A protein surface made of loops offers a partner no regular frame to grip. Exposed backbone, charged groups and nonpolar side chains lie close together, and each needs different chemistry opposite it. That was the problem posed to a 94-residue helical minibinder by an HNH endonuclease from Bacteroidia. Every structure and binding effect described here was calculated, and none was measured.

Target sequence: MEFSDEKLLKIWEKATPVTGSNPKEWRKDYAGAWINFNQRGENGGKYGWEVDHRKPLSLNGGSELDNLDPLHWENNRTKGDDYPQWTTSITSKENENVKKTQSWPVSQK

Starting binder sequence: DEEDAETEEERRLKEIVREFPDSEAAFFARLYLAEKNFERQMRKAYRRFIRQMENSDDPDQKRDILINYLKIVAIIEKAYIETTPDIVVNYLKQ

Predicted complex (target, then binder):
Amino acid sequence: MEFSDEKLLKIWEKATPVTGSNPKEWRKDYAGAWINFNQRGENGGKYGWEVDHRKPLSLNGGSELDNLDPLHWENNRTKGDDYPQWTTSITSKENENVKKTQSWPVSQK
Amino acid sequence: DEEDAETEEERRLKEIVREFPDSEAAFFARLYLAEKNFERQMRKAYRRFIRQMENSDDPDQKRDILINYLKIVAIIEKAYIETTPDIVVNYLKQ
């Protein structure tokens, strides 16, 4: 699915900025993985990412901004079309992406 | 775990949804995929629950594990119950 440049920027801005890094180029997805704006769609790249439908299109998820997340491509593959619970596989330590399995949503206490 | 893995039929149906999203075939594919996702979600939740119960020796902790499992089941069931009518309504509106 294609998004306008304006919508794509709104989606990117949902990713977490990091102090000391240019937020137009570098952010973290919600699992904590580094992603690079210019590497969108570069699956197999270190910092590649995609627009993910939180509720998947296969399950009739919509393309409204609230259902869209910028997600590292490996986290996107691990999540797949699982809903309403899923896992991710990549986070970060300092400046390096590292493997870590996490479950979503996080339990509320 | 192979029981949680996506089947070849599911992969083909996802391709239909992607390539022909407004088609009657995609409509039926979405209904089927929603059911299979629900079954997979329930199976994963149950296995996690069983593992947590087997790894606990404290009755109070076991109680908390059960409560959490029941909450997860409710979330999975709610998601499935809401998804099917939305698929139908979305198809009828096109």

The binder's second and third helices faced two target loops, one spanning Lys55 to Asn60 and the other Asp81 to Gln85. From the first helix, Lys14 formed a salt bridge with the target's Asp81. Each design was made from the best so far, the current lead, and compared with it.

The first swap, p.Ile75Asp, replaced a third-helix isoleucine that rested against the target's Pro84. The design was a better predicted binder and became the current lead. Asp75 only grazed the target's Pro84 and Gln85, while the binder's Ile76 gained contact with Gln85. This position may have suited a polar group better than a branched hydrocarbon.

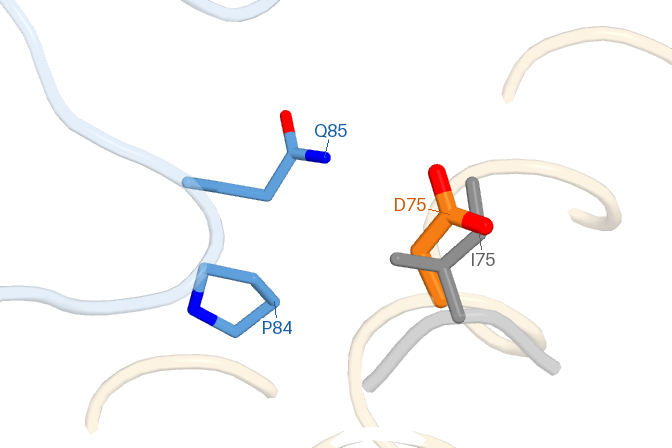
The p.Ile75Asp swap beside target Pro84 and Gln85, with the old side chain gray, the new one orange and target residues blue. Here and below, any dashes link polar atoms that lie close in one sampled model; some don't hold up in repeat predictions, and the text doesn't count them.

In the second helix, p.Ala34Pro altered a residue that just brushed the target's Leu59. Predicted binding was weaker. Proline lay against Leu59 and contacts with target Asn60 were rearranged, but the binder's Thr83 lost its hydrogen bond to target Lys55. Proline lacks a backbone amide hydrogen and probably distorted the helix.

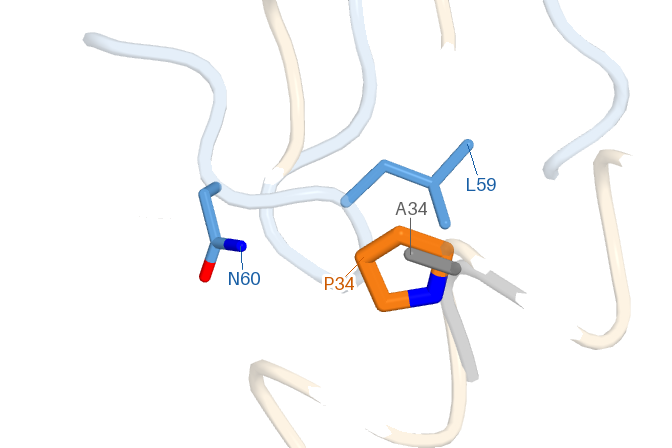
The p.Ala34Pro swap with target Leu59 and Asn60.

Next came p.Gln41Tyr, also in the second helix. The glutamine lay along the target's Tyr83, Pro84 and Gln85 and hydrogen-bonded to the Gln85 backbone. This design was a far poorer predicted binder. It could not be placed reliably on the target, perhaps because a rigid ring did not fit where a flexible chain had.

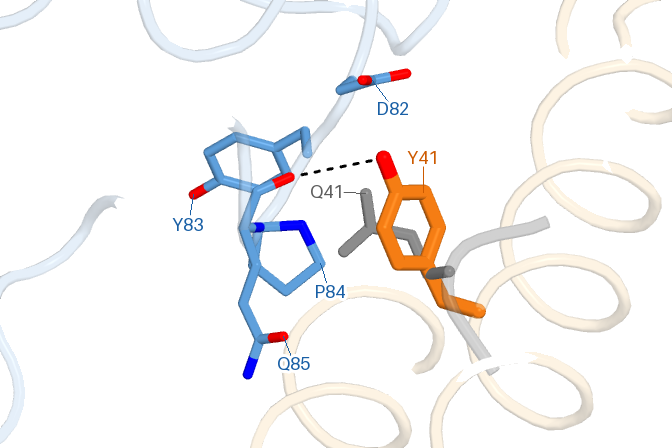
The p.Gln41Tyr swap with target Asp82, Tyr83, Pro84 and Gln85.

With p.Asn68Gln, a third-helix amide that skimmed the target's Ser107 was lengthened. Predicted binding was essentially unchanged. Glutamine met Ser107 and hydrogen-bonded to it, but such a peripheral bond may merely have replaced one with water.

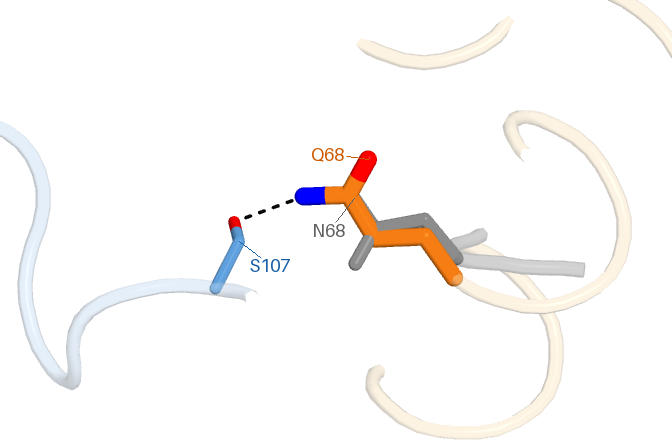
The p.Asn68Gln swap with target Ser107.

The swap p.Asp75Asn removed the charge from the residue grazing the target's Pro84 and Gln85. The design was predicted to bind about as tightly as the current lead. Asparagine settled against Pro84, and the tie suggested that the negative charge was dispensable.

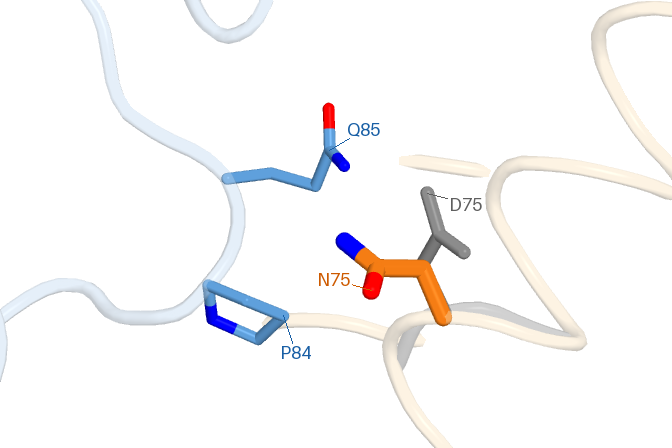
The p.Asp75Asn swap with target Pro84 and Gln85.

The same lightly engaged aspartate gave way to a ring in p.Asp75His. Again the prediction scarcely moved, and Asp75 stayed. Histidine touched the target's Pro84 and Pro105 and hydrogen-bonded to Gln85. Since three different polar residues fared alike, the earlier gain plausibly came from removing isoleucine.

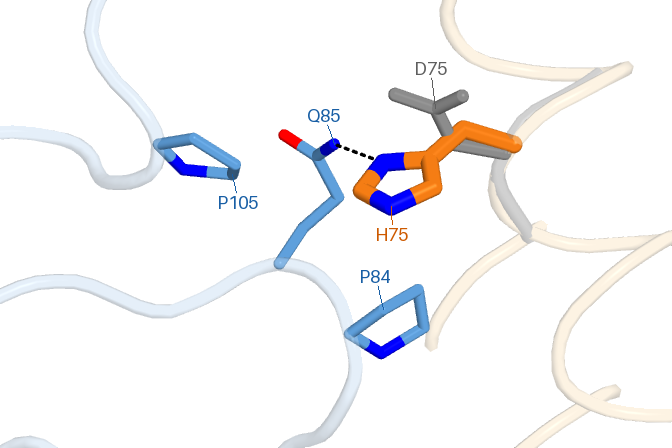
The p.Asp75His swap with target Pro84, Gln85 and Pro105.

In p.Lys44Arg, the residue exchanged was a second-helix lysine paired with the target's Asp82. The result was neither a better nor a poorer predicted binder. Arginine kept the salt bridge, so either positive group apparently served.

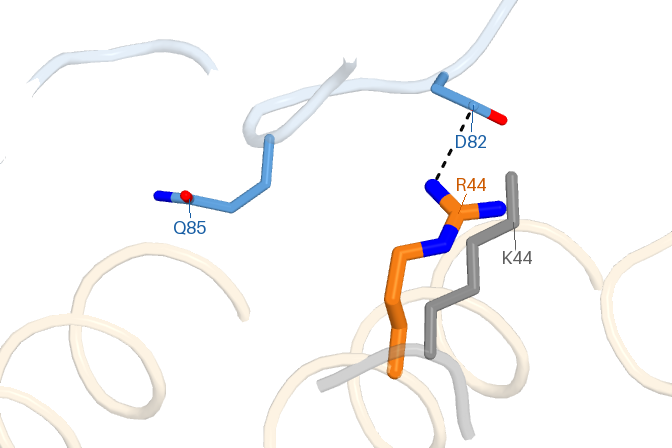
The p.Lys44Arg swap with target Asp82 and Gln85.

The swap p.Ile76Leu moved a branch point in a third-helix side chain that leaned on the target's Pro84 and Gln85. This design was predicted to bind much more weakly. Leucine retained only Pro84, and the binder's Gln41 no longer nestled against target Tyr83, Pro84 and Gln85. Isoleucine's shape may have supported the fit of both helices against this loop.

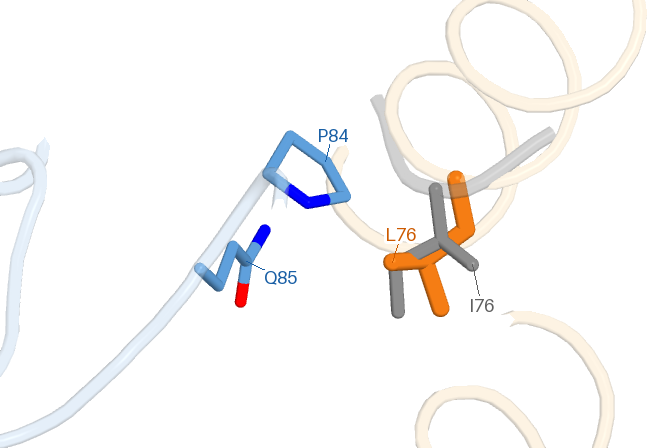
The p.Ile76Leu swap with target Pro84 and Gln85.

Then p.Arg30Ala shortened a second-helix arginine that, in the current lead, made only glancing contact with the target's Leu57, Ser58 and Asn60. Predicted binding held about level. Alanine had no lasting contact with the target, and the binder's Thr83 sat less closely against target Lys55. The arginine had apparently contributed little.

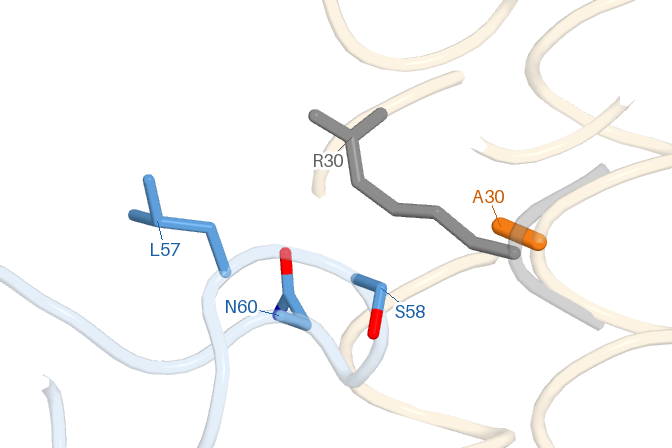
The p.Arg30Ala swap with target Leu57, Ser58 and Asn60.

The second-helix asparagine replaced in p.Asn37Leu bridged the two target loops, touching Leu59 and hydrogen-bonding to the Tyr83 backbone. A far poorer predicted binder resulted. No dependable arrangement of the complex emerged. Leucine is similar in size but cannot hydrogen-bond through its side chain, so it probably left a backbone group without a partner.

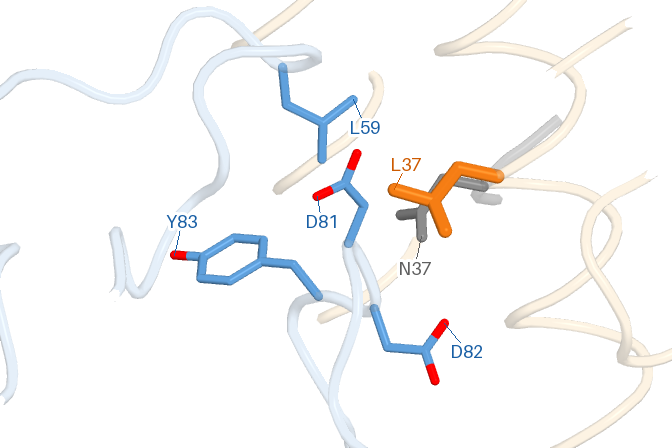
The p.Asn37Leu swap with target Leu59, Asp81, Asp82 and Tyr83.

The swap p.Arg30Gln returned to the arginine loosely held near the target's Leu57, Ser58 and Asn60. Predicted to bind more tightly, this design became the current lead. Glutamine hydrogen-bonded to the Leu57 backbone and lay against Asn60. A neutral chain of middling length seemed to settle here better than long, charged arginine, while reaching a surface that alanine could not.

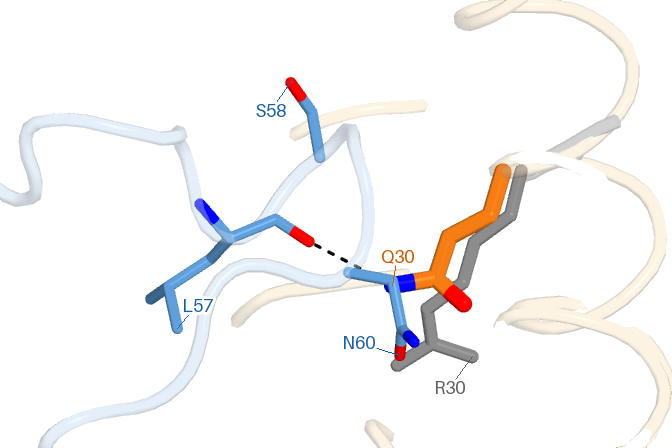
The p.Arg30Gln swap with target Leu57, Ser58 and Asn60.

One design combined p.Gln41Met, p.Arg48Leu and p.Pro85Ile. The binder's Gln41 had lined the target's Tyr83 to Gln85 and bonded to the backbone there, its Arg48 had brushed target Ser103, and its Pro85 had no regular partner. The combination was a better predicted binder and took over as the current lead. Met41 lay on target Asp82 and Tyr83, while Leu48 and Ile85 made no sustained contact. Salt bridges appeared from the binder's Arg40 to target Asp82 and from its Asp86 to target Lys55, although Ile72 lost target Gln85 and Ile76 lost target Pro84. The added charge pairing may have helped, but no single swap could be credited.

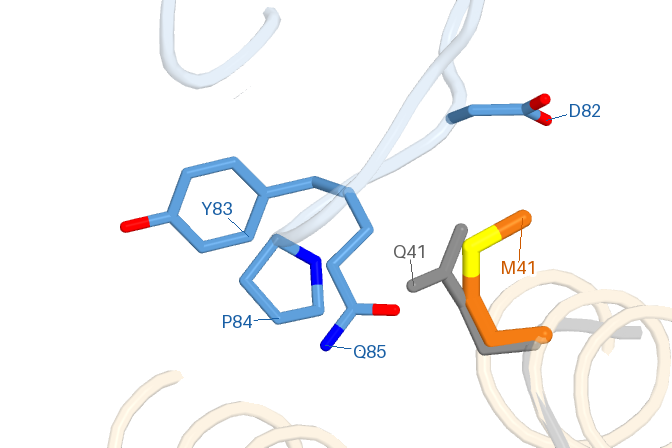
The p.Gln41Met swap with target Asp82, Tyr83, Pro84 and Gln85.

With p.Gln30Leu, the binder gave up the amide that bonded to the target's Leu57 backbone and touched Asn60. Predicted binding remained comparable, and glutamine was kept. Leucine rested on Ser58 and Asn60, and the binder's Asp86 lost its backbone hydrogen bond to Asn60. Fit by a medium-sized neutral chain thus seemed to matter more than the bond to Leu57.

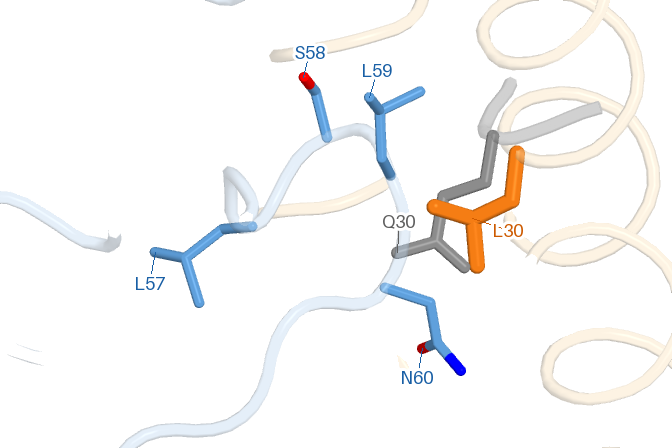
The p.Gln30Leu swap with target Leu57, Ser58, Leu59 and Asn60.

The swap p.Ala79Leu enlarged a third-helix residue seated against the target's Tyr83 and Pro84. The design was predicted to bind far more weakly. Its position on the target became uncertain, most likely because a space that held a methyl group could not take leucine.

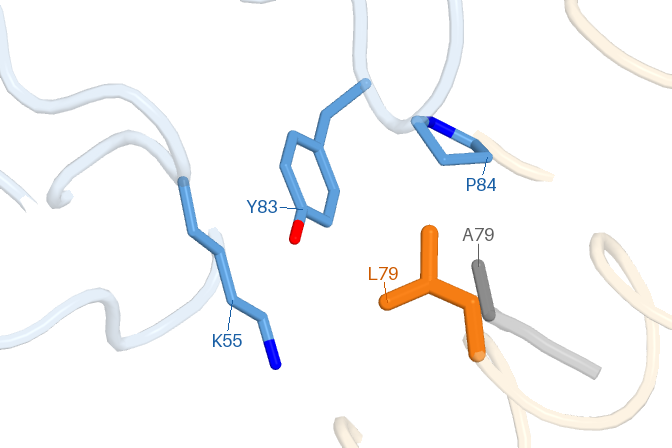
The p.Ala79Leu swap with target Lys55, Tyr83 and Pro84.

Another alanine, the one just reaching the target's Leu59, was replaced in p.Ala34Tyr. This made a much poorer predicted binder. Tyrosine pressed on Leu59, but the binder's Arg40 lost its salt bridge to target Asp82, and Ala79 parted from target Tyr83. The ring may have wedged the surfaces apart. As with proline, more contact with Leu59 came with losses elsewhere.

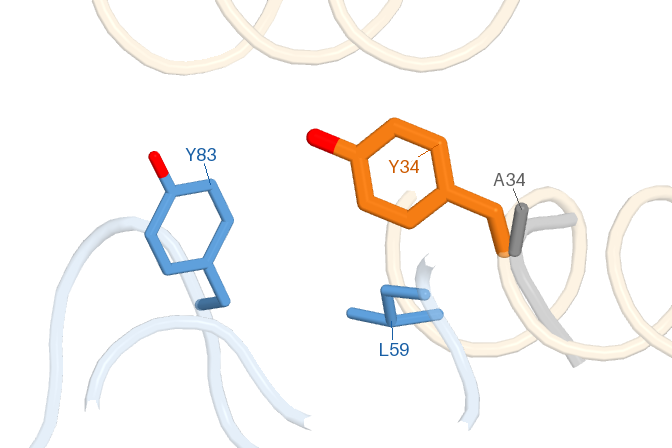
The p.Ala34Tyr swap with target Leu59 and Tyr83.

The swaps p.Arg40Ile, p.Met41Glu and p.Ile87Val were made together. Arg40 had paired with the target's Asp82, Met41 had covered Asp82 and Tyr83, and Ile87 had touched Asn60. Predicted binding was far weaker. Ile40 lost hold of the target, Glu41 kept Tyr83 but put a negative charge near Asp82, and Val87 still met Asn60. The binder's Ile76 regained target Pro84, while its Asp86 lost the bridge to target Lys55. Repulsion and lost salt bridges were plausible causes, though the swaps could not be judged separately.

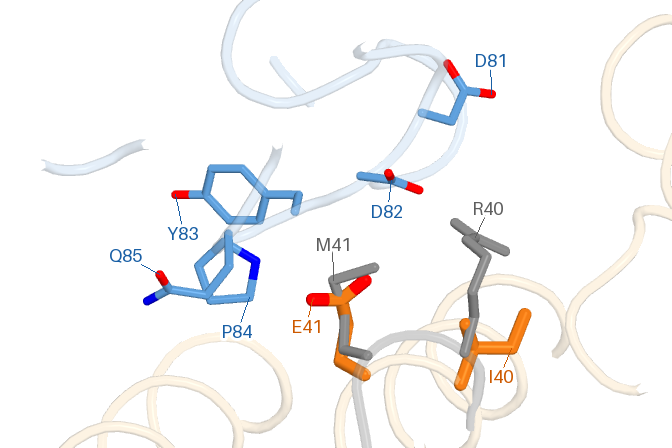
The p.Met41Glu and p.Arg40Ile swaps with target Asp81, Asp82, Tyr83, Pro84 and Gln85.

Another design joined p.Gln30Arg, p.Met41Gln and p.Glu77Ile. Gln30 had engaged the target's Leu57 backbone and Asn60, Met41 had lain on Asp82 and Tyr83, and Glu77 had no stable contact. It was a poorer predicted binder. Arg30 kept only Asn60, Gln41 recovered its former contacts and backbone bond, and Ile77 stayed clear. The binder's Ile72 and Ile76 regained target Gln85 and Pro84, respectively, but Arg40 lost its bridge to target Asp82 and Asp86 its bond to target Asn60. Undoing parts of two earlier gains probably hurt, though each swap's share was unknown.

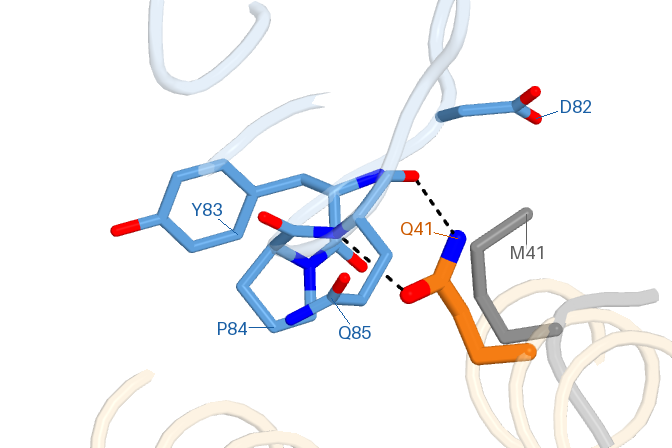
The p.Met41Gln swap with target Asp82, Tyr83, Pro84 and Gln85.

The best design overall was the twelfth, carrying p.Arg30Gln, p.Gln41Met, p.Arg48Leu, p.Ile75Asp and p.Pro85Ile. It was a far better predicted binder than the start, and its interface was modelled with confidence.

Final binder sequence: DEEDAETEEERRLKEIVREFPDSEAAFFAQLYLAEKNFERMMRKAYRLFIRQMENSDDPDQKRDILINYLKIVADIEKAYIETTIDIVVNYLKQ

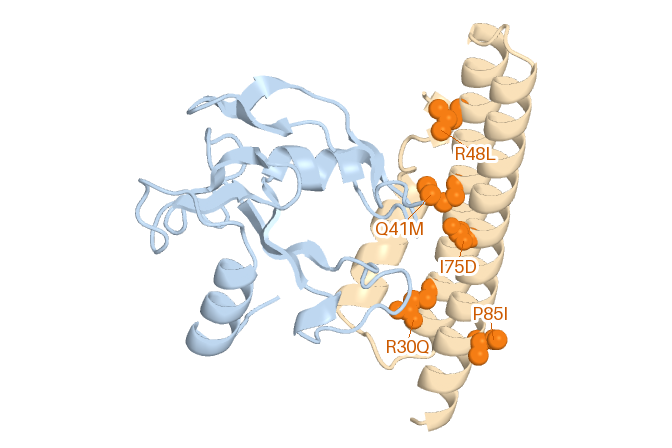
The whole final complex, with the target pale blue, the binder pale orange and side chains differing from the start as orange spheres.

For this target, the predictions favored complementary charges around a close-fitting center. The binder's Lys14 met target Asp81, its Arg40 and Lys44 (or Arg44) met target Asp82, and its Asp86 met target Lys55. Binder Thr83 and Ile87 completed the contact with the loop from Lys55 to Asn60. At the center, the binder was best served by the amide of Asn37 against the target's Tyr83 backbone, small alanines at 34 and 79, and isoleucine at 76. The preferred side chains elsewhere were flexible and uncharged at 41, medium-sized and neutral at 30, and polar at 75.

The predictions argued against bulk at binder positions 34 and 79, proline at 34, leucine at 37 or 76, and tyrosine at 41. Less certainly, they disfavored trading positive for negative charge near the target's Asp82. Extra peripheral hydrogen bonds brought no predicted gain, so the fit against the two loops was the thing to preserve.